The target is a metal-binding protein from Enterobacterales.

Target sequence: MKKLLLPSIIAISAFTSTAYASNHNVVEVYKTESCGCCTLWADGVKEAGFNVKVNIVSETQLMKKYQQAGVPNNLLSCHFATYQGKDLVGHIPVDSLKNIDLVNKSKSGIAVAGMPAGSLGMYAGDYKEPYQVIAFDKSGNQSLFKSYN

Starting minibinder sequence: MIEVTKKGDVYLIDFNKGPYRIIFNKKTKKIIGDIPVDIPELKDYLSEEEYKDVSEAVVKARQ

Structure prediction before any mutation:
């Protein structure tokens, strides 16, 4: 007596499991049209392998981004970005972007104040200034994330 | 108020009322940064030749 084998084909549906959290996986940059150092920063982040989207905004729109993010006045710079659900202010180094998951969950963002010479996008030949990446929250609490140079 | 700091081949030009800064490289004649279109006070901190070089670099960078 021959056994009837039913072919159970389990169709593995290759779901392209592209969970679209697009804003979290993209470095989304907001800069004024004339900001050259902002462009150089965005280019450096892209060259490091990040997916980068650049939005051109007015200076008023940029200041509104800072205000809505609760960026402390001592941490202002020339551009604003988002990555992995964190707010980014200024010339954040690639190393800090790669380690952004180490930022305390109570902190909403990280910042490099001003435009330090030798930071990403602020090239000054061999001259480099020491600078800090500061983590901040919307209540104005700040802590050191990492020091550079 | 403007502060000019000279470090080898670069001038760091800081503007007192904000985070704005430019870096001018006197060898390459290039700038990095974002500045107001018109900064006549800068003449008080630079030689005539330096001011001409920085002003030309600003014009080129804004094109």
């Amino acid at each position: 007596m021959k056994k009837l084998l039913l072919p159970s084909i389990i169709a593995i549906s290759a779901f392209t499991s592209t969970a679209y959290a697009s804003n979290h996986n993209v470095v989304e940059v907001y800069k004024t049209e004339s900001c050259g150092c902002c462009t150089l920063w965005a280019d450096g982040v892209k060259e490091a392998g990040f997916n980068v989207k650049v939005n051109i905004v007015s200076e008023t729109q940029l200041m509104k981004k800072y205000q809505q993010a609760g960026v402390p006045n001592n941490l202002l710079s020339c551009h604003f970005a988002t990555y992995q659900g964190k707010d980014l202010v200024g010339h954040i180094p690639v190393d800090s972007l790669k380690n952004i998951d180490l930022v305390n969950k109570s902190k909403s963002g990280i910042a490099v104040a001003g435009m330090p010479a030798g930071s990403l996008g602020m090239y000054a030949g061999d001259y480099k200034e020491p600078y800090q990446v500061i983590a901040f929250d919307k209540s104005g609490n700040q802590s050191l994330f990492k020091s550079y140079n | 108020m403007i502060e000019v700091t000279k470090k080898g081949d670069v001038y760091l030009i800081d503007f007192n009322k904000g985070p704005y800064r430019i870096i001018f490289n006197k060898k390459t004649k290039k700038i990095i940064g974002d500045i107001p279109v018109d900064i006549p006070e800068l003449k008080d901190y630079l030689s005539e030749e330096e001011y001409k070089d920085v002003s030309e670099a600003v014009v080129k960078a804004r094109q």

All structures and binding effects here come from model predictions, and experiments might show something different.

## Variant 1: I23E

The replacement I23E is predicted to impair binding severely. In the starting design, which is the initial parent sequence, I23 sits on the binder's third strand and packs against target residues A117, M122 and A124. With glutamate there, the model cannot place the binder with confidence. These target side chains are nonpolar, so a carboxylate would probably lose water without gaining a partner for its charge.

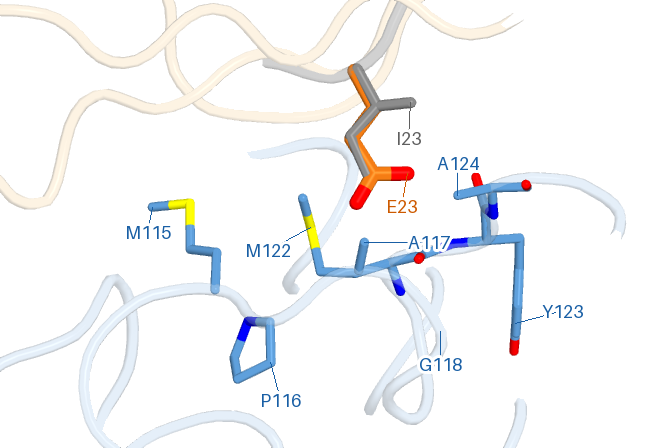
I23E, with the variant laid onto the parent's pose near target A117, M122 and A124, showing the old side chain in gray, the new one in orange and target residues in blue. Throughout, dashed lines are the polar contacts of just the one model drawn; the discussion ignores those that don't recur across predictions.

## Variant 2: K7M

For K7M, the predicted effect is strongly negative. Binder K7, on the first strand, lies against the ring of target Y127, whereas the methionine variant has no reliable pose. Methionine has a similar reach and could in principle make the same contact, so packing alone does not explain the result. The loss of a polar end group may matter.

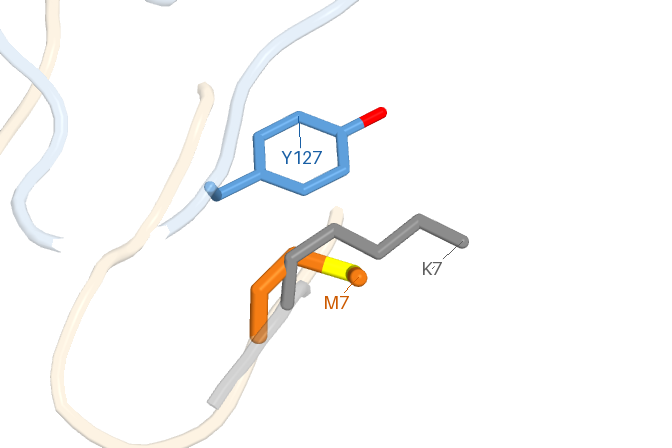
K7M beside target Y127.

## Variant 3: V10I and L12I

Together, V10I and L12I are predicted to be neutral. Both positions lie on the binder's second strand and keep their target partners, A124 for position 10 and Y127 for position 12. Binder D34 also picks up contacts with target C78 and M115, with no evident benefit. This patch seems to tolerate modest changes of shape among branched nonpolar side chains. The parent sequence stays as it is.

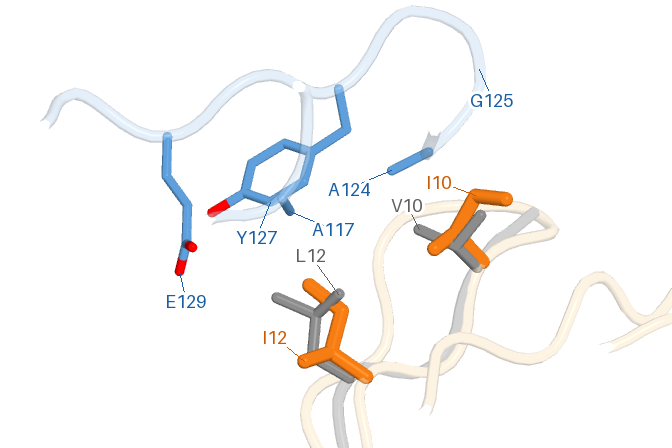
V10I and L12I near target A124 and Y127.

## Variant 4: P19Y and I32L

The variant carrying P19Y and I32L is a far poorer predicted binder. In the parent, loop residue P19 rests on target L76 and S77, while I32 on the fourth strand packs against target C37, L40, M122 and Y123. No dependable pose emerges after the change. Tyrosine adds bulk and removes proline's restraint on the loop, and leucine moves a branch point within a nonpolar cluster. Either could be responsible.

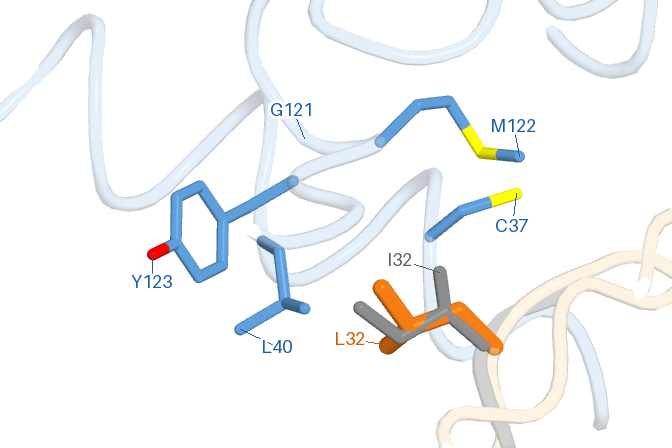
I32L among target C37, L40, M122 and Y123.

## Variant 5: R21K

R21K comes out far behind in the prediction. Binder R21, on the third strand, donates a hydrogen bond to the backbone of target M115, packs against M115 and M122, and forms a salt bridge with E129. Lysine keeps the positive charge, yet the model finds no convincing pose. Charge alone appears insufficient, perhaps because it takes arginine's long reach and broad guanidinium group to engage the backbone and the carboxylate at once.

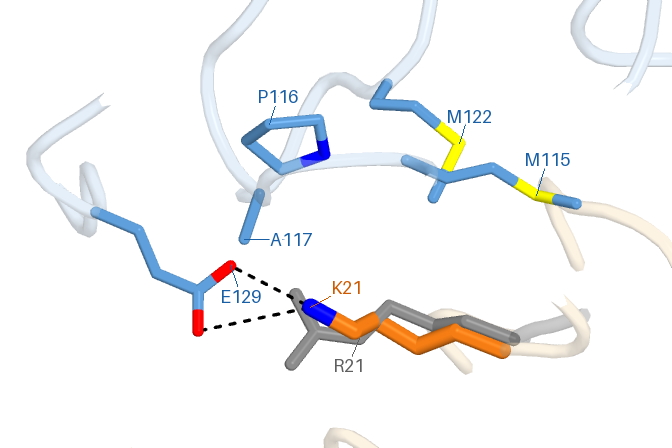
R21K near target M115, M122 and E129.

## Variant 6: I23W

I23W is predicted to be highly deleterious. The isoleucine's fit against target A117, M122 and A124 gives way to an uncertain placement of the binder. Tryptophan is largely nonpolar, but its indole is probably too big for the space. Taken with I23E, this suggests that the site selects for both compact size and nonpolar character.

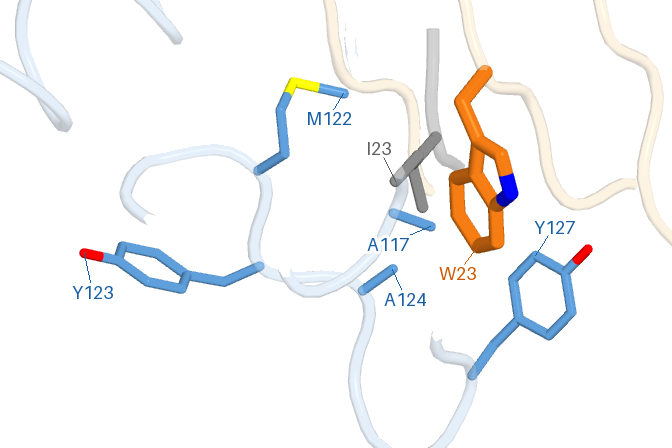
I23W beside target A117, M122 and A124.

## Variant 7: D34N

D34N is predicted to improve binding. The binder's loop aspartate hydrogen-bonds to target S34 and packs on C35. Asparagine gives up that hydrogen bond, keeps C35 and also reaches target C78. Next door, binder G33 forms backbone hydrogen bonds with target G36 and C37, while binder I32 loses touch with C37.

Removing a negative charge beside the target's cysteines may let the loop settle and the backbones pair. D34N enters the parent sequence.

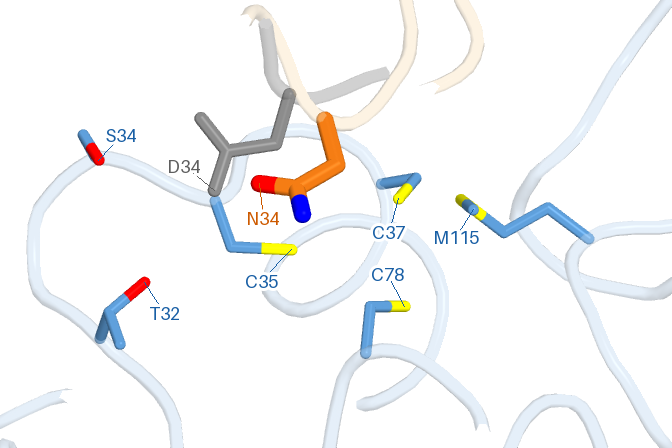
D34N near target S34, C35, C37 and C78.

## Variant 8: R21L

With R21L, the predicted effect is sharply negative. The arginine's contacts with target M115, M122 and E129 are replaced by a pose too uncertain to interpret. Leucine might suit the methionines, but its side chain offers neither a hydrogen bond nor a salt bridge, so nonpolar packing seems unable to stand in for arginine.

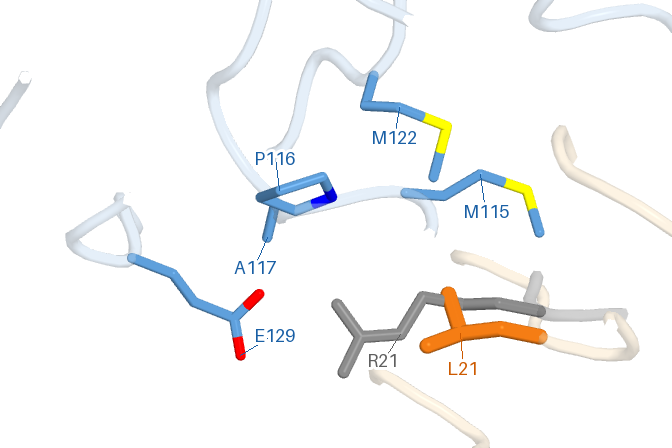
R21L near target M115, M122 and E129.

## Variant 9: K7T

K7T leaves predicted binding about the same. Threonine packs on target Y127 as the binder's lysine does, so neither a long chain nor a positive charge appears necessary. The contrast with K7M could reflect a preference for some polarity, though the contacts do not establish that. The parent keeps K7.

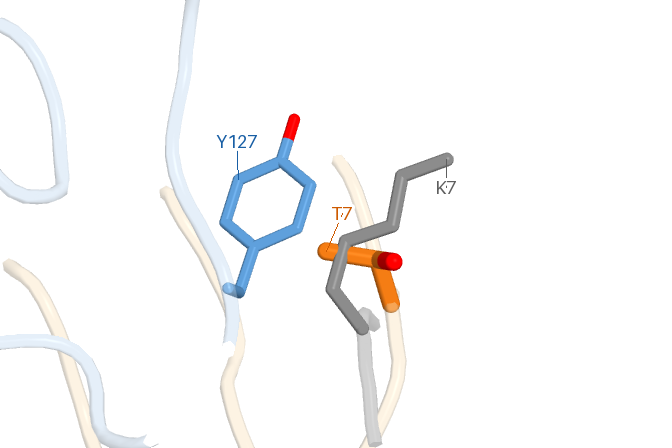
K7T against target Y127.

## Variant 10: R21A

R21A is a much poorer predicted binder than the parent. This variant does have a defined pose, in which alanine still touches target M115. The hydrogen bond to that residue's backbone, the packing on M122 and the salt bridge with E129 all disappear, and binder N34 loses target C78. Since a methyl group is unlikely to clash, the decline points to the value of arginine's own interactions.

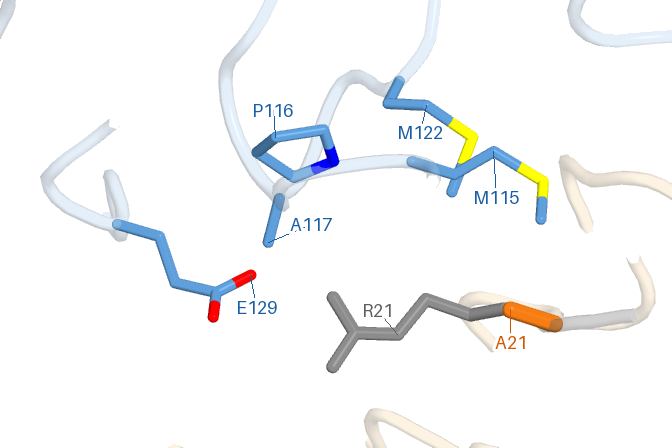
R21A beside target M115, M122 and E129.

## Variant 11: R21H

R21H is predicted to impair binding heavily, and the model is unsure where the binder sits. Histidine can donate hydrogen bonds, but it is shorter than arginine and mostly uncharged at neutral pH. Like the other substitutes, it probably cannot span the backbone of target M115 and the side chain of E129. R21 remains in the parent.

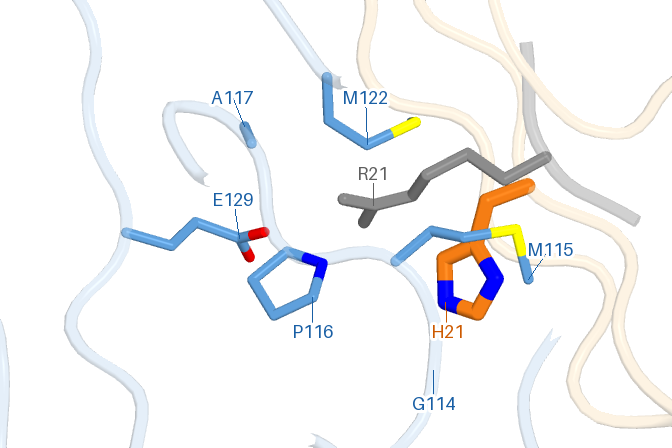
R21H near target M115, M122 and E129.

## Variant 12: I32V

I32V comes out ahead in the prediction. In the current parent, binder I32 packs on target L40, M122 and Y123, and valine retains L40 and M122 while losing Y123. A shorter reach does not by itself explain the gain. Valine keeps the beta branching that suits a strand, and trimming a methyl group may ease crowding beside the backbone pairing at binder G33. The replacement is carried forward.

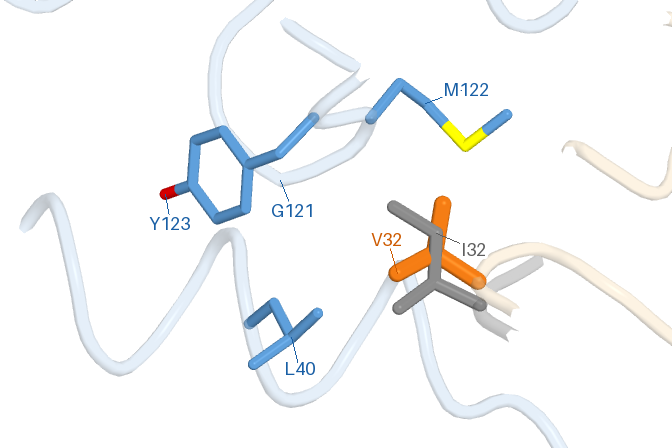
I32V near target L40, M122 and Y123.

## Variant 13: I35Y and P36N

The pair I35Y and P36N is predicted to be beneficial. Neither of the original binder loop residues has a consistent contact with the target. Now Y35 makes a backbone-to-backbone hydrogen bond with target S34 and packs on target G36, while N36 hydrogen-bonds to target E59. Elsewhere, binder P19 regains target L76 and S77, and binder N34 trades target C78 for M115.

The new backbone bond suggests that the loop adjusts its shape, possibly helped by the removal of proline. The separate contributions are unknown, and both replacements join the parent sequence.

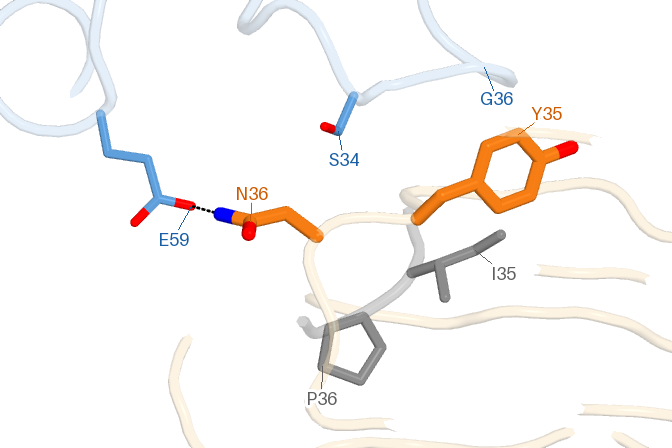
I35Y and P36N near target S34, G36 and E59.

## Variant 14: K7L and N34I

Combining K7L with N34I has a large negative predicted effect. The parent has K7 against target Y127 and N34 against target C35 and M115, but the variant yields no trustworthy pose. K7L echoes the nonpolar substitution in K7M, while N34I puts a beta-branched side chain into a loop flanked by backbone hydrogen bonds. Both are plausible causes, and this variant cannot separate them.

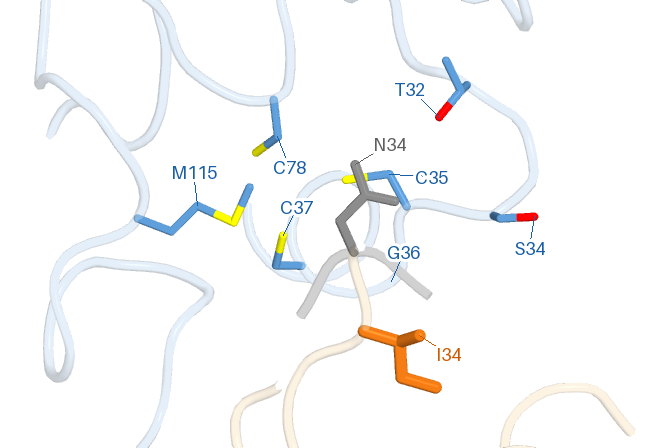
N34I, with the variant laid onto the parent's pose near target S34, C35, C78 and M115.

## Variant 15: N34Y

On its own, N34Y is predicted to be neutral. The binder's tyrosine keeps the contact with target C35, exchanges M115 for S34, and hydrogen-bonds to target E59. The position can evidently hold a larger uncharged polar residue, with the new interactions perhaps just offsetting what is lost. N34 stays in the parent.

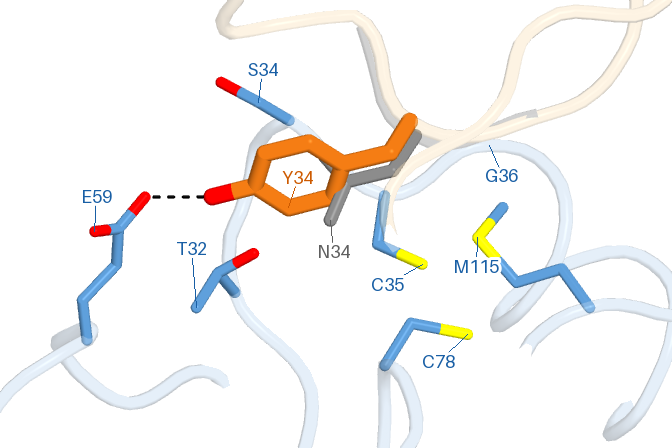
N34Y among target S34, C35, E59 and M115.

## Variant 16: Y20L

Y20L is a better predicted binder. Y20, on the binder's third strand, hydrogen-bonds to target E59 and packs against it, whereas leucine only grazes target M115. The contacts do not account for the improvement. Leucine might fit the binder's own fold better, or the bond to E59 might be worth little in competition with water. Y20L becomes part of the parent sequence.

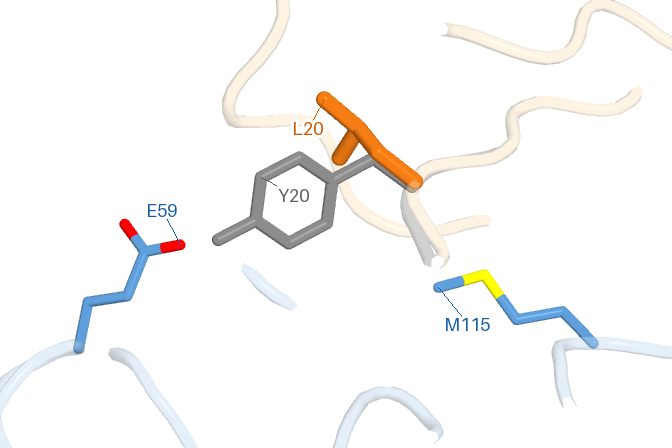
Y20L with target E59 and M115.

## Variant 17: N34Y and N36E

N34Y together with N36E falls far behind in the prediction. Binder Y34 packs on target C35 and hydrogen-bonds to E59, without the asparagine's contact with M115. Binder N36 only brushes target S34 and E59 in this parent, and its replacement E36 packs on S34.

Repulsion between the new carboxylate and target E59 is a reasonable suspect, given the neutral result for N34Y alone. That result came before Y20L, however, so N36E is not cleanly isolated.

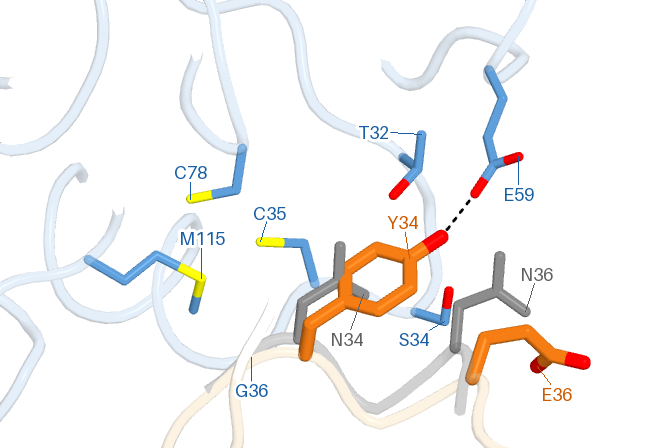
N34Y and N36E near target S34, C35 and E59.

## Variant 18: G33F

G33F is predicted to be strongly deleterious. At this position on the binder's fourth strand, phenylalanine preserves glycine's backbone hydrogen bonds with target G36 and C37. The disruption appears in the following loop, where binder N34 loses target C35 and gains C78, and binder Y35 loses both its backbone bond to target S34 and its packing on G36. Making room for the ring probably displaces the loop. The parent keeps G33.

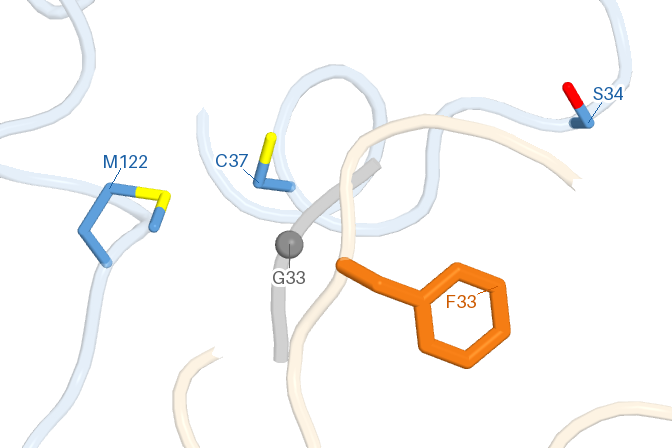
G33F near target S34, C37 and M122.

## The resulting design

The best design is variant 16, which carries Y20L, I32V, D34N, I35Y and P36N. It is a far better predicted binder than the starting design, and its interface is modelled with confidence.

Final sequence: MIEVTKKGDVYLIDFNKGPLRIIFNKKTKKIVGNYNVDIPELKDYLSEEEYKDVSEAVVKARQ

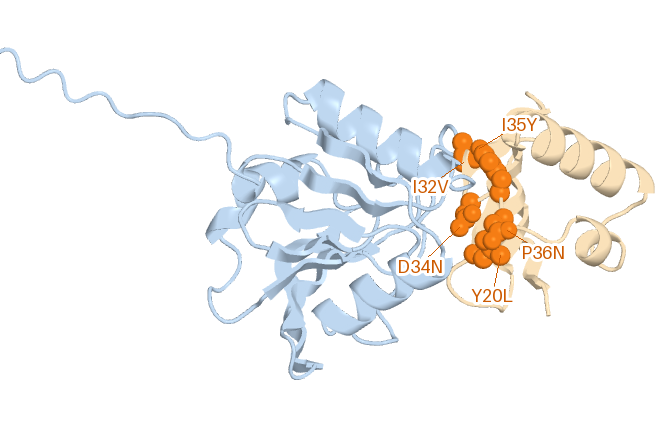
The whole final complex, with the target in pale blue, the binder in pale orange and the side chains that differ from the start as orange spheres.

## What the target wants from a binder

The predictions favor arginine at binder position 21, where it links the backbone of target M115 to E129 and packs against M115 and M122. Lysine, histidine, leucine and alanine all fall well short. Position 23 appears to need a compact nonpolar side chain such as isoleucine against target A117, M122 and A124, with charge and large rings best avoided.

Along binder positions 32 to 36, the predictions favor a close approach of the backbone to target S34, G36 and C37. That means a small valine at 32 against target M122, glycine instead of a bulky ring at 33, and an uncharged polar residue at 34 beside target C35, where asparagine outperforms aspartate and tyrosine can match it. Y35 and N36 are favored as a pair. An acidic residue at 36, near target E59, looks risky, though it is tested only in combination.

Around target A124 and Y127, the predictions accept branched nonpolar residues at binder positions 10 and 12, and lysine or threonine, but not methionine, at 7. Binder P19 rests on target L76 and S77, although its individual importance is untested. At position 20 they favor leucine over tyrosine, even at the cost of a hydrogen bond to target E59.